# Fitting an antibody to a YlxR domain

How does an antibody grip a surface where exposed hydrophobic side chains and cysteine-bearing loops lie beside a helical stretch rich in lysine and arginine? Nonpolar groups call for a close fit, while charged groups are costly to take out of water without a partner. That is the problem posed by this site on a YlxR domain-containing protein from Cyanophyceae.

Target sequence: MTKKNYRRCVSCGLIAPKNHFCRVVRNFPDHKITLDQGMGRSAYICPNSECIAIAKKKKRLGRALRTMVSAEIYEELKTRC

Starting antibody Fv: VH: EVQLVQSGAEVKKPGESLKISCKGSGYNFAESSMGWVRQMPGKGLEWMGIIYLWVSVIRYSPSFQGQVTISADKSITTAYLQWSSLKASDTAMYYCARLSPYKYPGAVDLWGQGTLVTVSS VL: DIVMTQTPLSSPVTLGQPASISCRSSQSLVDEFGDTKLSWLQQRPGQPPRLLIYEASNRASGVPDRFSGSGAGTDFTLKISRVEAEDVGVYYCMQSLQESITFGGGTKVEIK

Predicted complex (target, then binder):
């Protein structure tokens, strides 16, 4: 059975309760990207330097959110490590 | 230098307990992962399980769930593989292995030298 | 679990000749981002395994260019263009699409 509050890291693929991750939100309707707050399409990533680095290199957040994700967002994620 | 150094070879009798170690150095151990691989004499590789150190989540391969314990001590950058009661069928080479999401995404890029465990009466 | 099937079990090769190793997975190894989670490992006699190829076709650092990986989906090939004496050993494919990592049974490359 699929667990309701489980998510997958876009970088390492770890499936865990969503509170293990940083949440990156493409907000409806303006598509502004925010961390941990907001309403809209979301992607989840482990708060560790390796997962953040691969997400930037492979553009995993932009692909998961179907929008451009600025370098500022990746820098903000690093502060959560 | 980035390396994994495992504890030395073990000769044990059935029913004895054992805890083998793998020390990682030269990289950020606490933000990484450590897997364990068994290779029985003359056989291939078998994934036993992994610990994700930044969240302390452990995932066992189904064949090894309940058969071994994976753990770590981040303060000394060391991962452990442990049996409560060894069997002769546990005779094998055991490797620790690092799964790297960044440099080689989804690959095991670093291997320990192996710990030979021999269990015989 | 994803079953990984390697052929041949043994590949005796004359020095300087090519070798080709096949790996088939029981399901696609392509993740949601289009990346293929297939690696190739080399285990020389008496040594731990070593990474050769990641994401099906990319050589790891320090791996000679005579090694190449190809394939997509469920069918993968490791080629050694000109086998050298140091290439003797057992080669494994490995999938990391799922957390339950699985390996192929291995292919022994030896000089005849």
């Amino acid at each position: 059975m699929t667990k309701k509050n489980y998510r997958r890291c876009v970088s390492c693929g770890l499936i865990a309760p969503k509170n293990h991750f940083c949440r990156v939100v493409r907000n409806f309707p303006d598509h502004k990207i925010t961390l941990d707050q907001g309403m809209g399409r979301s992607a989840y990533i482990c708060p560790n330097s390796e997962c953040i680095a691969i997400a930037k290199k492979k553009k995993r957040l932009g692909r998961a959110l179907r929008t451009m994700v600025s370098a500022e967002i990746y820098e903000e994620l690093k502060t959560r490590c | 230098e980035v390396q994994l150094v495992q504890s030395g070879a073990e000769v044990k009798k059935p029913g004895e307990s054992l805890k083998i170690s793998c020390k990682g150095s030269g990289y950020n151990f606490a933000e990484s992962s450590m897997g364990w691989v068994r290779q029985m004499p003359g056989k291939g590789l078998e994934w036993m399980g992994i610990i994700y150190l930044w969240v302390s989540v452990i995932r066992y391969s189904p064949s090894f769930q309940g058969q071994v314990t994976i753990s770590a001590d981040k303060s000394i950058t060391t991962a452990y593989l442990q049996w409560s009661s060894l069997k002769a069928s546990d005779t094998a080479m055991y490797y620790c292995a690092r799964l790297s999401p960044y440099k080689y995404p989804g690959a095991v890029d670093l291997w320990g030298q192996g710990t030979l465990v021999t269990v015989s009466s | 679990d994803i079953v990984m099937t390697q052929t041949p079990l043994s590949s005796p090769v004359t020095l300087g000749q090519p070798a080709s190793i096949s790996c088939r997975s029981s399901q696609s190894l392509v993740d949601e981002f289009g990346d293929t989670k297939l690696s190739w490992l080399q285990q020389r006699p008496g040594q731990p395994p070593r990474l050769l190829i990641y994401e099906a076709s990319n050589r790891a650092s320090g791996v000679p260019d005579r090694f190449s990986g190809s394939g997509a989906g469920t069918d993968f090939t490791l080629k050694i263009s000109r086998v050298e004496a140091e290439d003797v050993g057992v080669y494994y494919c490995m999938q990391s699409l799922q957390e339950s990592i699985t390996f192929g049974g291995g292919t022994k490359v030896e000089i005849k």

Every structure and every effect on binding described here is computed, not measured. Residues are numbered sequentially along each chain, and the antibody's are marked heavy or light. Each step alters the baseline, the best design so far, and is compared with it.

## Around the target's helices

What does arginine in place of light Glu55, in CDR-L2, do? Computed binding goes down, and the starting design remains the baseline. The glutamate forms a salt bridge with target Lys58, whereas the arginine variant cannot be placed reliably on the target. Repulsion between two positive side chains is a likely cause.

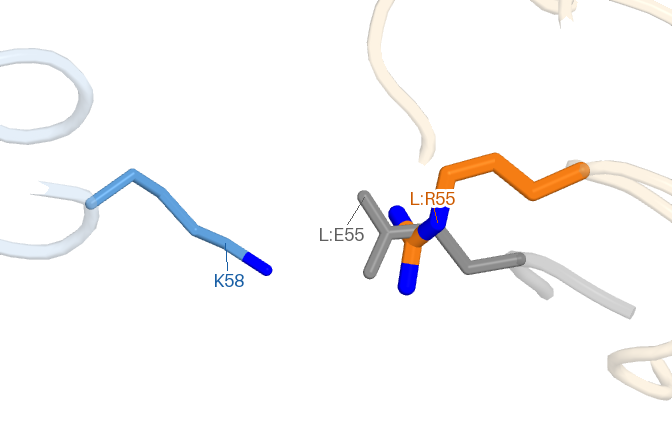
Arginine (orange) in place of light Glu55 (gray), with target Lys58 in blue. Only one of the repeated predictions is pictured each time, with dashes for its possible hydrogen bonds; a bond that most other predictions lack is treated as absent in the text.

How does phenylalanine fare in place of heavy Tyr102, in CDR-H3? It ranks lower and is set aside. The tyrosine lies against target Ala53, Ile54 and Lys57, and with phenylalanine the model settles on no clear binding arrangement. Only a hydroxyl separates the two residues, and these packing contacts do not explain why it matters.

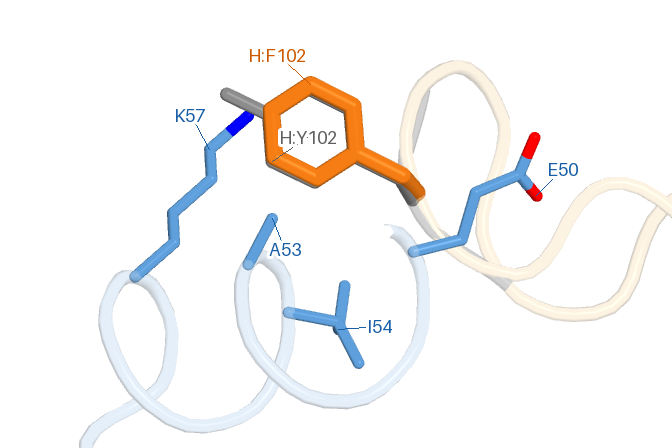
Phenylalanine in place of heavy Tyr102, with target Glu50, Ala53, Ile54 and Lys57.

## CDR-H2 and the light chain's acidic residues

What about tryptophan in place of both heavy Tyr52, in CDR-H2, and light Glu55? The design is less likely to bind, by the model, so neither is kept. In the baseline, the tyrosine rests on target Leu14 and the glutamate pairs with target Lys58, but the variant's position is too uncertain to assign contacts. Added bulk or lost charge could be responsible, and the two replacements cannot be judged separately.

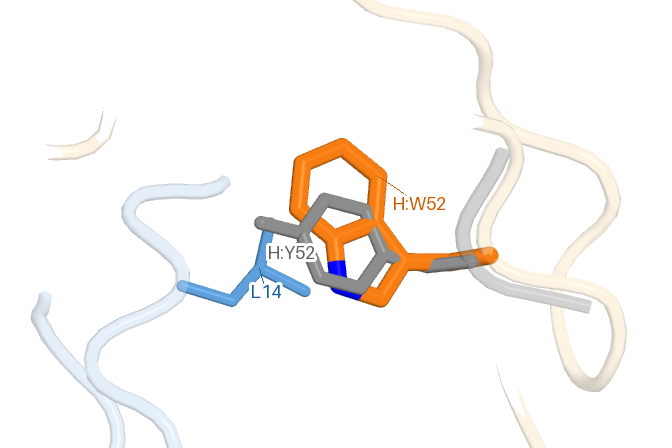
Tryptophan in place of heavy Tyr52 near target Leu14, with the variant overlaid on the earlier design's pose.

Does isoleucine in place of heavy Val57, also in CDR-H2, make a difference? Computed binding goes up, and this variant becomes the baseline. Valine only grazes target Leu14 and His20, while isoleucine packs against both. It keeps valine's branched shape and adds one carbon, which seems to be enough to close a small gap.

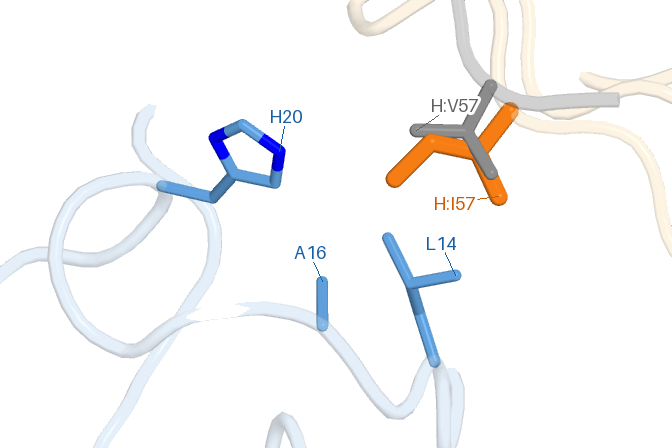
Isoleucine in place of heavy Val57, with target Leu14, Ala16 and His20.

What follows from alanine in place of heavy Arg59, in CDR-H2, together with serine in place of light Asp35, in CDR-L1? The modelled interface deteriorates sharply, and the baseline stands. The arginine hydrogen bonds to the backbone of target Ile15, and the aspartate forms salt bridges with target Lys58 and Arg60. With small, neutral residues in their places, no dependable complex emerges. Losing polar anchors on both chains plausibly explains this, though the share of each is unknown.

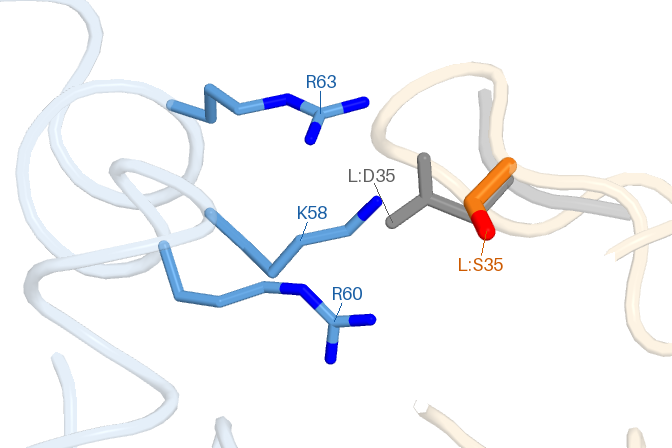
Serine in place of light Asp35, overlaid on the earlier design's pose, with target Lys58, Arg60 and Arg63.

## CDR-H3 and the surrounding loops

How does the design respond to isoleucine in place of heavy Pro101, in CDR-H3? It ranks far higher, and the replacement is carried forward. Proline makes only glancing contact with target Glu50 and Ile54 in the baseline, whereas isoleucine settles against target Cys12, Glu50 and Cys51. Elsewhere, heavy Tyr102 gains contact with target Glu50, and light Glu99 gains a hydrogen bond to the backbone of target Ile15. The branched side chain probably fills space that proline's compact ring cannot reach, and removing the ring may also let the loop adjust.

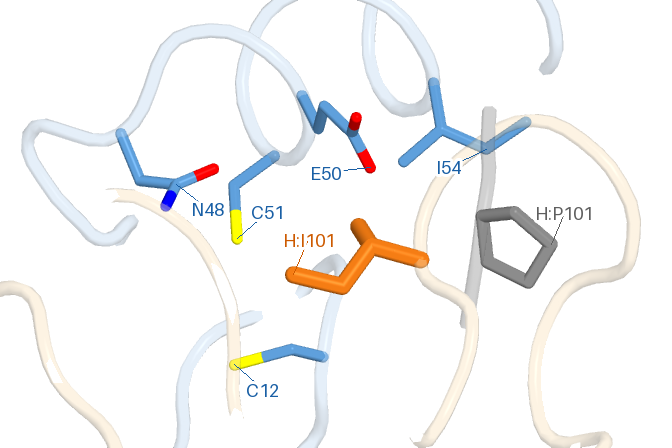
Isoleucine in place of heavy Pro101, with target Cys12, Asn48, Glu50, Cys51 and Ile54.

What happens with valine in place of heavy Arg59 and tryptophan in place of light Glu55? Computed binding goes down, and both are dropped. Valine merely brushes target Leu14 where arginine hydrogen bonds to the target backbone, and tryptophan leans on target Lys58 without balancing its charge. The salt bridges from light Asp31 to target Arg60 and from light Asp35 to target Lys58 also vanish, as does the hydrogen bond from light Glu99. Nonpolar contact appears a poor substitute for this polar network, but the step isolates neither replacement.

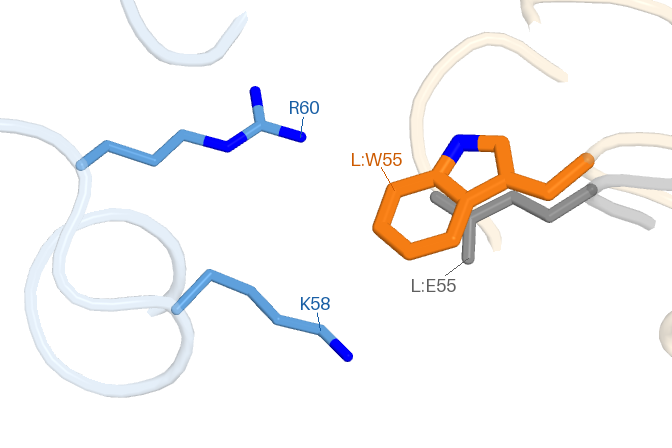
Tryptophan in place of light Glu55, with target Lys58 and Arg60.

Does glutamine in place of heavy Glu31, in CDR-H1, shift the ranking? It ranks about the same, so glutamate stays. Both residues hydrogen bond through their own backbone to target Asn48, and both bond to the backbone of target Ser49. Glutamine lacks the further bond to that serine's side chain, which suggests that neither this bond nor the negative charge contributes much.

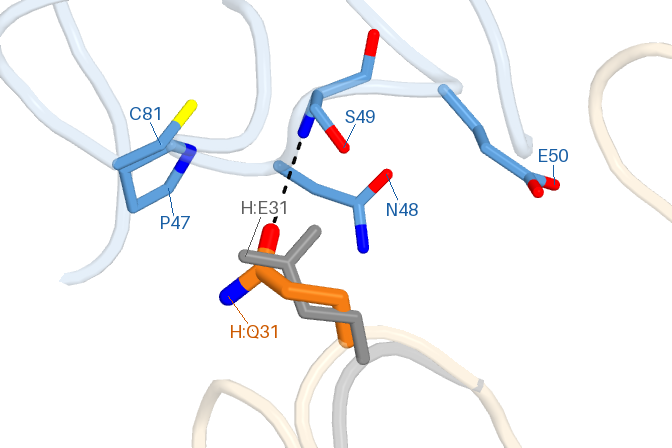
Glutamine in place of heavy Glu31, with target Pro47, Asn48, Ser49 and Glu50.

And asparagine in place of heavy Pro105, in CDR-H3? Computed binding holds roughly steady, and the baseline keeps its proline. Asparagine preserves the contact with target Ile54 and adds a hydrogen bond to target Arg60, while the backbone of heavy Tyr102 bonds to target Glu50. Meanwhile, target Arg60 loses both its salt bridge with light Asp31 and its unfavorable closeness to light Lys37. The gains and losses may simply cancel.

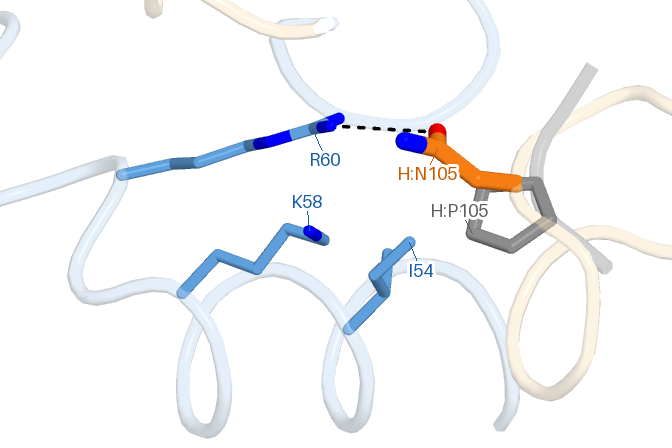
Asparagine in place of heavy Pro105, with target Ile54, Lys58 and Arg60.

## Along the target's strand

What comes of isoleucine in place of heavy Ser33, in CDR-H1, combined with glutamine in place of light Glu99, in CDR-L3? The modelled interface improves, and both replacements enter the baseline. Serine has no consistent contact with the target, and isoleucine just reaches target Cys12. Glutamine retains the hydrogen bond to the backbone of target Ile15 and also packs against target Leu14 and Ile15. Packing on target Cys12 passes from heavy Ile101 to heavy Tyr52. A neutral amide may sit more comfortably than a carboxylate beside hydrophobic residues, but either replacement could account for the gain.

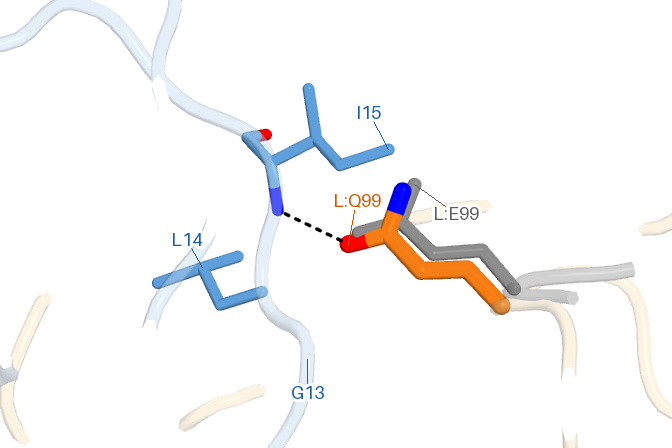
Glutamine in place of light Glu99, with target Gly13, Leu14 and Ile15.

How does phenylalanine in place of heavy Tyr52 compare? The design is about as likely to bind, by the model, and tyrosine is retained. Either ring covers target Cys12 and Leu14, although in the variant light Gln99 loses its packing on target Leu14 and Ile15. At this position the ring seems to do the work, with little help from the hydroxyl.

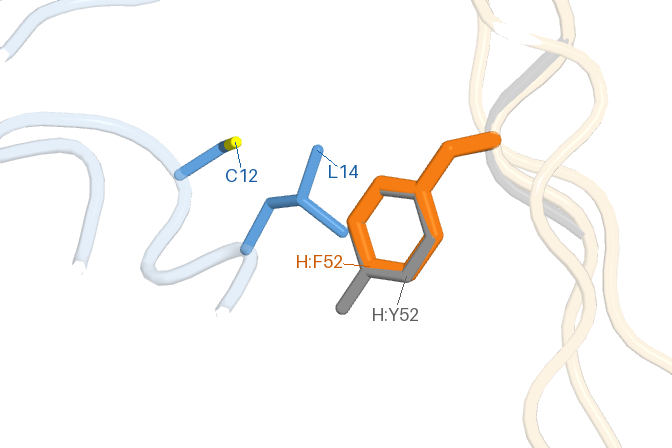
Phenylalanine in place of heavy Tyr52, with target Cys12 and Leu14.

## CDR-L2 and the heavy chain loops

What is the effect of aspartate in place of light Glu55? The ranking hardly moves, and the baseline is unchanged. The shorter acid only skims target Lys58 and no longer forms a salt bridge with it. The bridges from light Asp31 to target Arg60 and from light Asp35 to target Lys58 are lost too. Set beside the arginine result, this suggests that a suitable charge near the basic patch matters more than any one exact pairing.

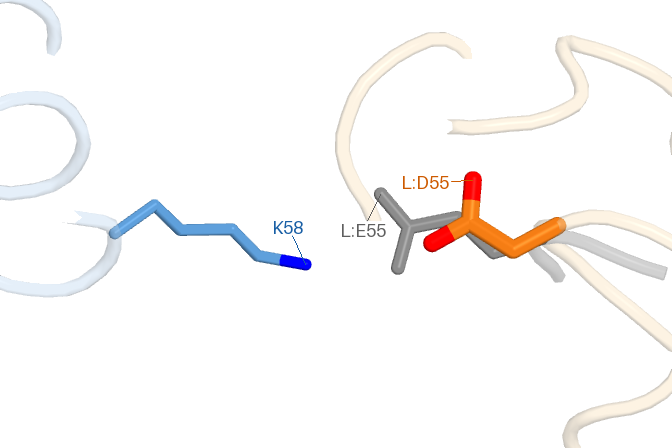
Aspartate in place of light Glu55, with target Lys58.

Does threonine in place of heavy Ser32, in CDR-H1, alter anything? Computed binding stays about level, so serine remains. Neither residue makes lasting contact with the target, and the extra methyl group presumably has nothing there to engage.

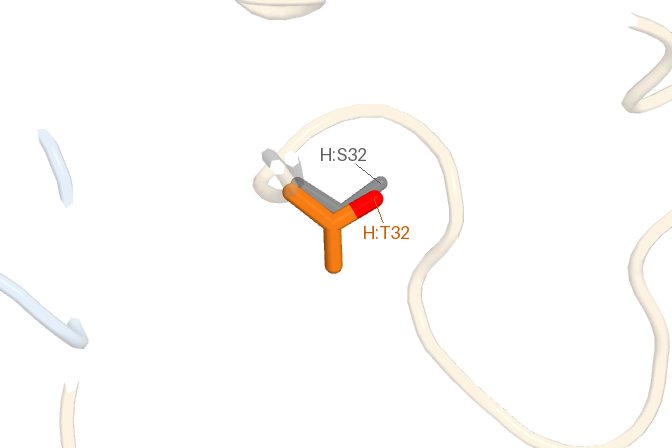
Threonine in place of heavy Ser32, with no target residue near enough to be drawn.

What if valine stands in place of heavy Glu31? The variant ranks alongside the baseline and is not adopted. Its backbone still hydrogen bonds to target Asn48, but the packing on that residue and the bonds to target Ser49 disappear, while heavy Ile101 regains contact with target Cys12. Since glutamate, glutamine and valine fare alike, any useful contact here probably comes from the backbone they share.

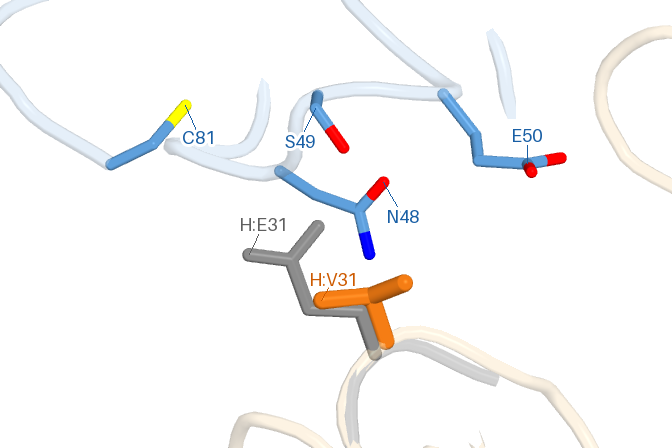
Valine in place of heavy Glu31, with target Asn48, Ser49, Glu50 and Cys81.

Where do phenylalanine in place of heavy Tyr52 and tryptophan in place of heavy Ile101 lead? Computed binding goes down steeply, and the baseline is kept. Phenylalanine holds the same contacts as tyrosine. Tryptophan keeps isoleucine's contacts with target Glu50 and Cys51, spreads onto target Ser11, Cys12 and Ile54, and hydrogen bonds to the backbone of target Glu50. Yet heavy Ile57 loses target His20, heavy Tyr102 loses target Glu50, and light Gln99 loses target Leu14. Because the phenylalanine alone makes little difference, tryptophan is the likely cause. Its large ring may gain contacts of its own by pushing its neighbors out of position.

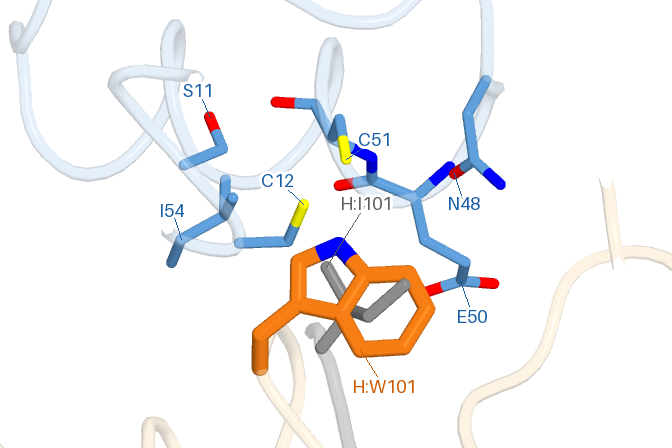
Tryptophan in place of heavy Ile101, with target Ser11, Cys12, Glu50, Cys51 and Ile54.

## The whole interface

The best design of the series carries isoleucine in place of heavy Ser33, Val57 and Pro101, and glutamine in place of light Glu99. It ranks far higher than the start, and its interface is predicted with confidence.

Its sequence: VH: EVQLVQSGAEVKKPGESLKISCKGSGYNFAESIMGWVRQMPGKGLEWMGIIYLWVSIIRYSPSFQGQVTISADKSITTAYLQWSSLKASDTAMYYCARLSIYKYPGAVDLWGQGTLVTVSS VL: DIVMTQTPLSSPVTLGQPASISCRSSQSLVDEFGDTKLSWLQQRPGQPPRLLIYEASNRASGVPDRFSGSGAGTDFTLKISRVEAEDVGVYYCMQSLQQSITFGGGTKVEIK

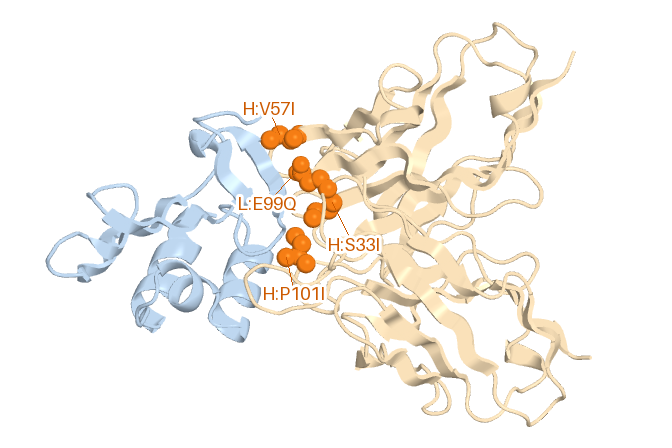
The final complex, with the target in pale blue, the antibody in pale orange and the side chains that differ from the start as orange spheres.

The predictions favor medium-sized, branched hydrophobic side chains at heavy 101, against target Glu50 and Cys51, and at heavy 57, against target Leu14 and His20. They also favor heavy Ile33 and light Gln99, tested only as a pair. Aromatic rings supply much of the remaining packing: heavy 52 accepts tyrosine or phenylalanine, while heavy 102 prefers tyrosine. Heavy Trp54 covers target Cys12, Cys46 and Asn48, and light Phe33 lies against target Val10, Arg60, Arg63 and Ala64, though neither is varied here.

For the polar contacts, the model favors keeping acids at light 35 and 55, facing the patch formed by target Lys58 and Arg60, and keeping heavy Arg59 bonded to the backbone of target Ile15. The evidence for light 35 and heavy 59 comes only from paired replacements. Heavy 31, 32 and 105 tolerate the alternatives tried without a predicted gain. The choices to avoid, by the model, are a positive charge at light 55, the removal of polar anchors from both chains at once, and a side chain as bulky as tryptophan at heavy 101.